# A nanobody against methionine--tRNA ligase

The target was methionine--tRNA ligase from uncultured Clostridium sp.

Target sequence: MDYDTFSKVEMRVAKVTACEKMKESRKLLKLTVFDGERERTILSGIAKWYEPEHLIGKQVGIVANLAPRPMMSGKYLSEGMILAADTADGGAAVFFFNDDVLPGSRIH

Starting nanobody, numbered sequentially like the target: QVQLVESGGGLVQAEGSLRLSCLVSGDTSGALNMGWYRQAPGKQREFVARITNGGTTEYADSVRGRFTISKDNSKKTLYLQMGSLQPEDTAVYYCRLVDWLIYWGQGTQVTVSS

This is the structural model for those sequences.
């Protein structure tokens, strides 16, 4: 993949402004994040490893230009993807920014 | 609605071979970023092997040189060729897909007798 192709993927900093467990799924968290321009809703399959109170106020990486995806039989529309890495046991680890960054900053 | 179905497990003598398969069905992105994990009784689940959609492979040190991960994109199937099996390879083997979510198969038992 060349740099021009890579640069078309929009990864951005987003601030988690709300987060809740979903009654309908043990796997999903419903996050509201500020992407620098607007709030968006993202459903993420990280509920097994993260509690809402530990995510609220954090700044995470998102893929901002994925097509919105209907989830839970169309009841919810997920507007992006939280960046995460594999753990040794096959779970997921979200990374957080340790320096002050602005929501909406491009990740490169 | 996404399902991963493992097959090919069973009982085999030490130094024997097995080939595991995992069929992906349902509404996925079509990318096959997949892996095998295993869990022996009383132990934590551990990484065995993974393959990226582009075909790059990675193996746990304990299986390198004995196991081969592969896939067939047209059949939406992941494989694990296991050779030189030892009793410590006894475990339930799980197929894992990283797509929009992380999906797991039901597991298939591999038992290696001494």
């Amino acid at each position: 993949m060349d740099y021009d192709t890579f640069s078309k993927v929009e990864m951005r900093v987003a601030k988690v402004t709300a987060c809740e467990k979903m009654k309908e799924s043990r796997k999903l968290l419903k996050l509201t994040v500020f992407d620098g321009e607007r709030e968006r809703t993202i459903l993420s399959g990280i509920a097994k490893w993260y509690e809402p109170e530990h995510l609220i106020g954090k700044q995470v990486g998102i893929v901002a230009n994925l097509a919105p995806r209907p989830m839970m039989s169309g009841k919810y529309l997920s507007e992006g993807m939280i960046l995460a890495a594999d753990t040794a046991d096959g779970g997921a680890a979200v990374f957080f920014f340790n320096d002050d960054v602005l929501p909406g900053s491009r990740i490169h | 609605q996404v399902q991963l179905v493992e097959s090919g497990g069973g009982l085999v003598q030490a130094e024997g071979s097995l080939r595991l398969s995992c069929l992906v069905s349902g509404d996925t992105s079509g990318a096959l970023n997949m892996g095998w994990y295993r869990q022996a009784p009383g132990k934590q689940r551990e990484f065995v092997a993974r393959i990226t959609n582009g075909g790059t492979t990675e193996y746990a040190d304990s299986v390198r040189g004995r196991f081969t991960i592969s896939k067939d994109n047209s059949k939406k199937t992941l494989y694990l060729q296991m050779g030189s099996l030892q009793p410590e390879d006894t475990a339930v083997y799980y197929c894992r897909l990283v797509d929009w979510l992380i999906y797991w198969g039901q597991g298939t038992q591999v038992t290696v007798s001494s």

All structures and binding effects here were predicted by computer, not measured at the bench.

## CDR3 and CDR1 around target R69

Consider first V98N+W100F, in the binder's CDR3. V98 had grazed target D86, while W100 lay against target L66, R69 and M81. The pair improved predicted binding and became the reference, the best design so far. N98 still only grazed D86, F100 kept just R69, and binder I102 gained contact with target G91. A smaller ring may have let the loop settle, but neither replacement could be credited alone.

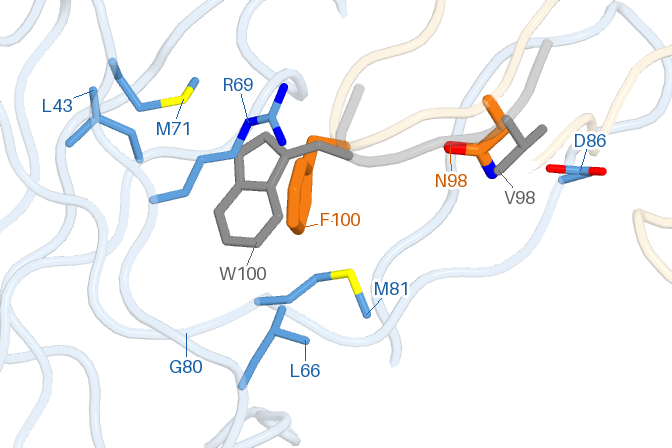
V98N+W100F near target L66, R69, M81 and D86, with old side chains gray, new ones orange and target residues blue. Throughout, dashed lines are the polar contacts of just the one model drawn; some don't hold up in repeat predictions, and the text doesn't count them.

F100D replaced the ring resting on target R69. This mutant was expected to bind less avidly than the reference and was dropped. D100 touched target M71 and formed a salt bridge with R69, as did binder D99, while binder L101 reached target K27. Despite those gains, two neighboring acids may have competed for one arginine.

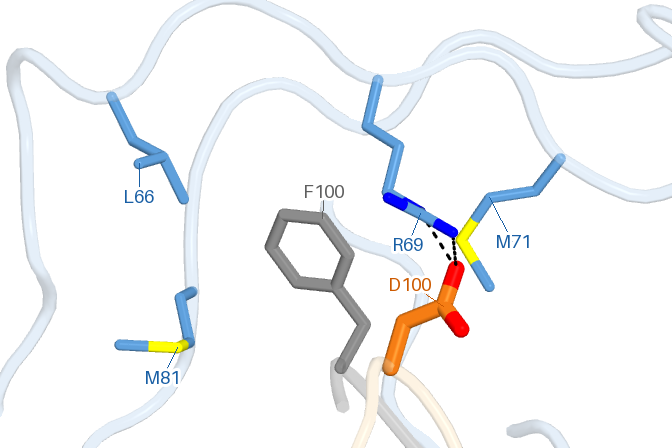
F100D beside target L66, R69, M71 and M81.

L101M changed a leucine that brushed target L28 and G45. In predicted binding, it left the binder on par with the reference, which stayed in place. The flexible methionine settled against both residues, but that closer fit apparently added little.

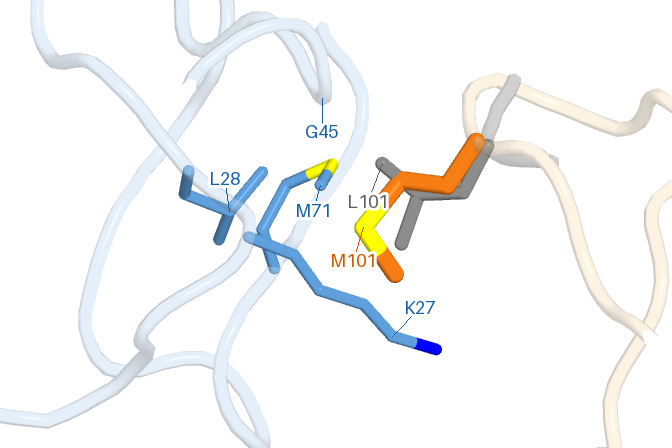
L101M beside target K27, L28, G45 and M71.

Now consider G30Y+A31V+L101M, which joined that replacement to two CDR1 positions with no steady target contact. Predicted binding improved, and this became the reference. Y30 lay against target R69, which binder F100 left, and M101 touched target K27, L28 and M71; V31 found no steady partner. Binder N33 and N98 gained hydrogen bonds to target D86, and binder D99 a backbone hydrogen bond to R69. Since L101M alone had been neutral, the CDR1 changes probably mattered, perhaps by rearranging the loops.

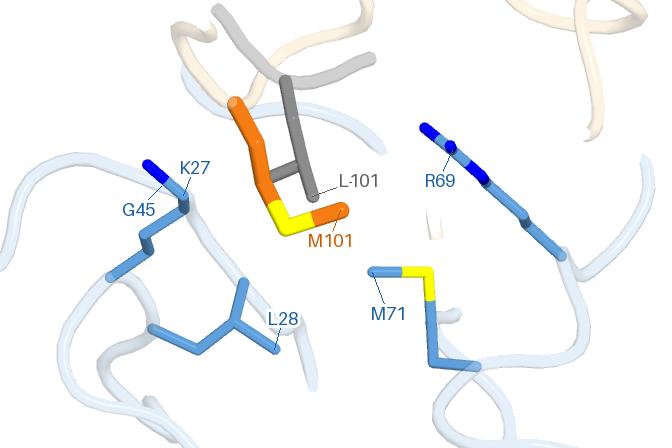
L101M, within the triple mutant, near target K27, L28, R69 and M71.

## Target D86 and the surface at W49 and G91

R50Y+F100L+I102L altered three binder positions. R50, in CDR2, had a salt bridge with target D86. F100 now touched target M81 and shared a backbone hydrogen bond with target G45. I102 sat against target W49 and G91, its backbone bonded to target K27. The mutant was expected to bind far less avidly than the reference. No reliable pose emerged; losing the charge pair was one plausible cause among several.

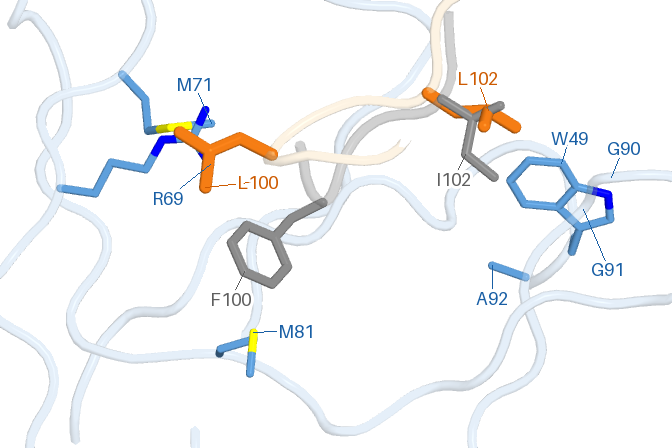
F100L+I102L overlaid on the reference pose, near target W49, M81 and G91.

R50W+R96E replaced both binder arginines paired with target D86; R96 also hydrogen-bonded to the backbone of target G90 and G91. In terms of predicted binding, the result was far inferior to the reference. The complex could not be modelled with confidence. Removing positive charge and placing an acid near D86 likely turned attraction into repulsion.

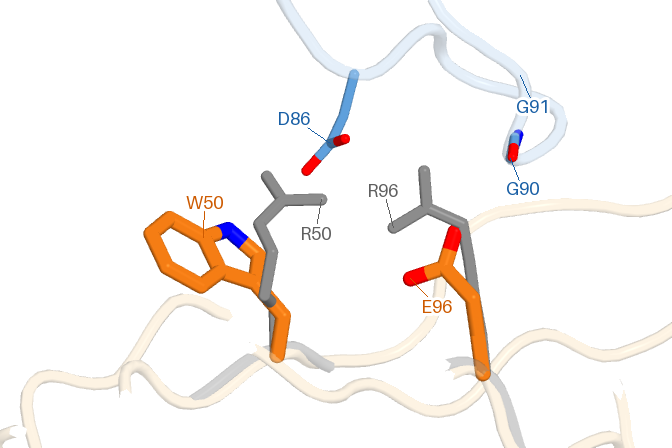
R50W+R96E overlaid on the reference pose, near target D86, G90 and G91.

Take F100L+I102L+Y103L, which put leucine at the binder positions touching target M81, W49 and K27, respectively. Predicted binding fell sharply, and the pose was uncertain. The arginines were intact, so the shapes of these CDR3 side chains seemed to matter too, though no single one was isolated.

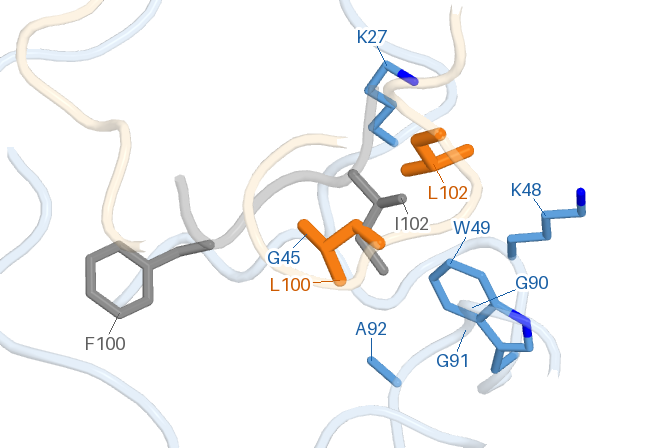
F100L+I102L overlaid on the reference pose, near target K27, G45, W49 and G91.

I102G removed only the side chain lying against target W49 and G91. This mutant was expected to bind much less avidly than the reference, and it yielded no dependable pose. Glycine could still make backbone hydrogen bonds, so lost hydrophobic contact or a floppier loop was the likelier explanation.

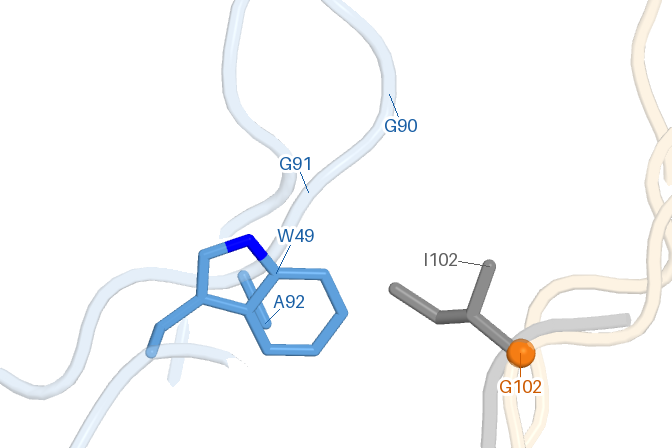
I102G overlaid on the reference pose, near target W49, G90, G91 and A92.

## The loops facing target R69 and M81

Y30V exchanged the CDR1 ring on target R69 for a short, branched side chain. For predicted binding, that made the binder far inferior to the reference. V30 made no steady contact, and binder F100 shifted onto target L43, R69 and M71. The hydrogen bonds from binder N33 and N98 to target D86 disappeared, as did binder D99's backbone bond to R69. The tyrosine had apparently supported that whole arrangement.

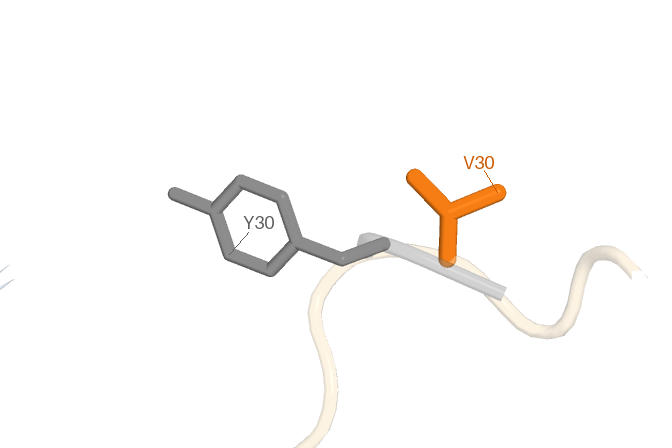
Y30V with the old binder overlaid on the new pose, where no target residue is close enough to be drawn.

Consider F100D again, this time with binder F100 touching target M81 and bonded through its backbone to target G45. Predicted binding improved greatly, making this the reference. D100 kept the same partners, and binder L32 gained contact with M81. These contacts hardly explained so large a gain. Context may have: with binder Y30 against target R69, the aspartate no longer paired with that arginine as it had in the earlier mutant.

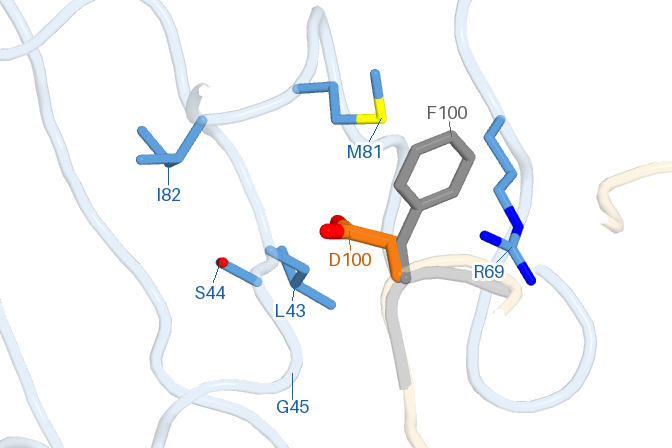
F100D beside target L43, G45, R69 and M81.

D99Y+I102L changed the binder aspartate that held target R69 by a salt bridge and a backbone hydrogen bond, along with the isoleucine on target W49 and G91. The mutant was expected to bind far less avidly than the reference. With no trustworthy pose, either the lost charge or the altered branching could have been responsible.

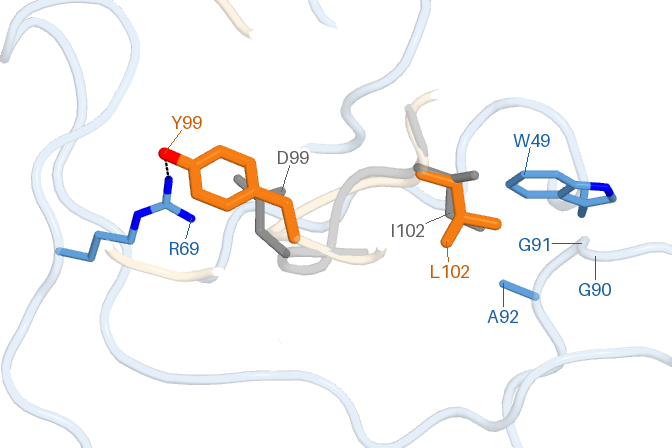
D99Y+I102L near target W49, R69 and G91.

D99Q changed that same partner of target R69 by itself. In predicted binding, the neutral amide left the binder far inferior to the reference. Q99 scarcely reached R69, binder D100 moved from target M81 to M71, and contacts of binder R96 with target D86 and binder Y103 with target K27 loosened. The salt bridge had probably helped position CDR3.

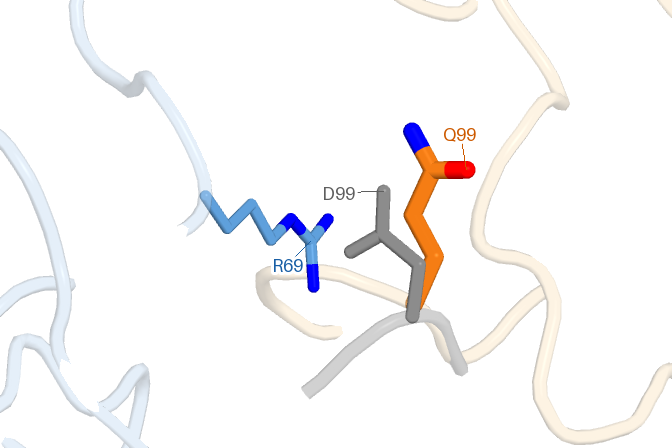
D99Q beside target R69.

## Across the interface, from target K27 to D86

Consider R50S+Y103R, at the binder arginine paired with target D86 and the tyrosine against target K27. Predicted binding worsened greatly, with no convincing pose. Serine could not form the salt bridge, and arginine would have brought positive charge near a lysine; either might have hurt.

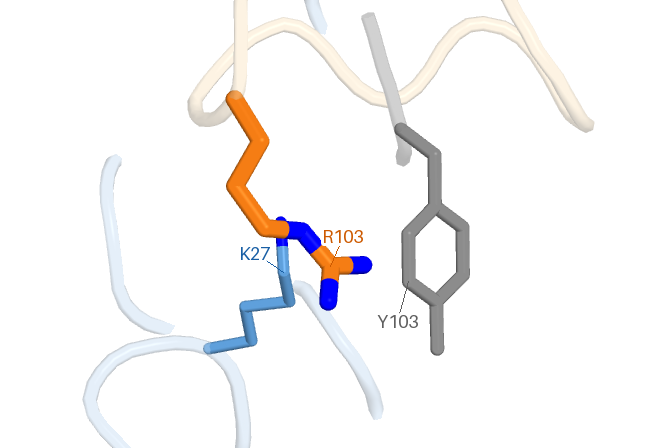
Y103R overlaid on the reference pose, beside target K27.

Y30R+N98F+D100E replaced the binder's ring on target R69, its amide bonded to target D86, and its aspartate at target G45 and M81. This mutant was expected to bind much less avidly than the reference. R30 hydrogen-bonded to the backbone of target A67 but sat close to the like-charged R69. F98 had no steady contact, and E100 kept M81 but traded the G45 bond for a salt bridge with R69. Repulsion and lost hydrogen bonds plausibly outweighed the gains.

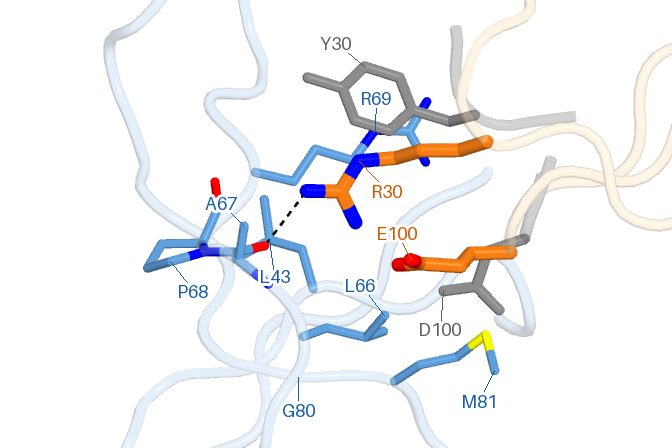
Y30R+D100E near target A67, R69 and M81.

L32N+N98V changed the binder leucine on target M81 and the asparagine bonded to target D86. In terms of predicted binding, the binder became far inferior to the reference, and its placement was uncertain. A polar group now faced methionine and a nonpolar one faced aspartate, both likely mismatches.

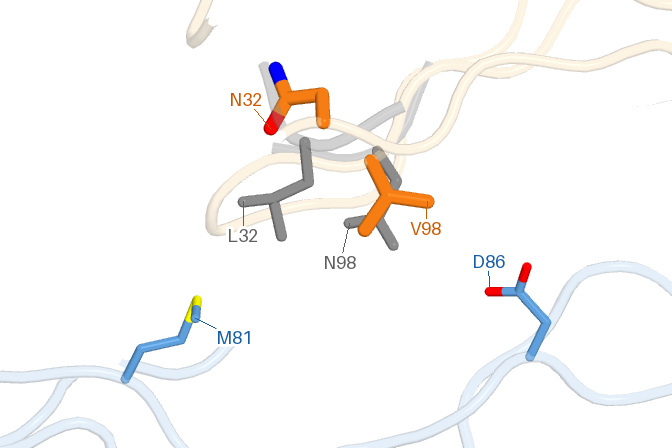
L32N+N98V near target M81 and D86.

Consider D100H, at the binder position touching target M81 and bonded to the backbone of target G45. Predicted binding dropped steeply, and no reliable pose was found. Histidine was bulkier and lacked the negative charge, so with Y30 present this site perhaps preferred a small acid.

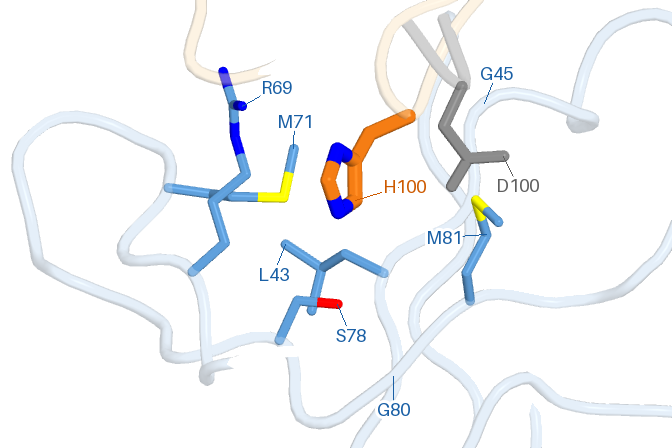
D100H near target G45, R69, M71 and M81.

## What the target wanted

The best design carried G30Y+A31V+V98N+W100D+L101M. It was predicted to bind far better than the starting nanobody, with a confidently modelled interface.

Final sequence: QVQLVESGGGLVQAEGSLRLSCLVSGDTSYVLNMGWYRQAPGKQREFVARITNGGTTEYADSVRGRFTISKDNSKKTLYLQMGSLQPEDTAVYYCRLNDDMIYWGQGTQVTVSS

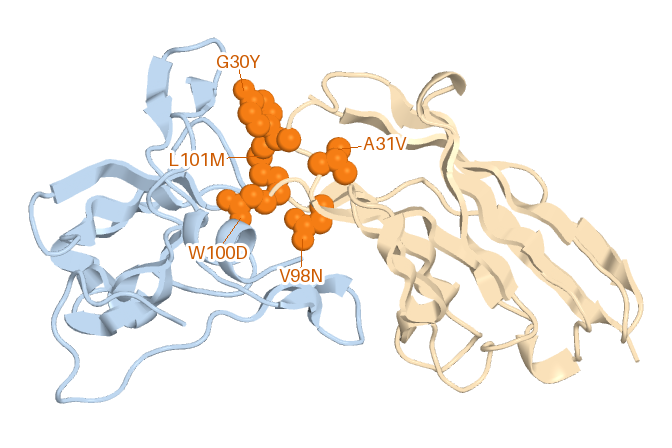
The final complex, with the target pale blue, the binder pale orange and side chains that differ from the start as orange spheres.

The predictions favored positive and polar partners for target D86: binder R50 and R96, supported by N33 and N98, although the arginines were only ever replaced in combination. At target R69, they favored a tyrosine at binder position 30 and an acid at 99. Aspartate suited binder position 100, but only after Y30 and its companion replacements had arrived.

They also favored hydrophobic contact, most clearly binder I102 against target W49 and G91. Binder L32 covered target M81, Y103 met target K27, and framework Y37 and W104 rested on target G90. Leucine and methionine served about equally at binder position 101 in the one direct comparison.

The predictions argued against stripping the side chain from I102, shrinking Y30, neutralizing D99 or putting histidine at 100. Less directly, they discouraged removing the binder's arginines or placing like charges beside target D86, R69 or K27. A new salt bridge was no guarantee of stronger predicted binding; the surrounding loops seemed to decide its worth.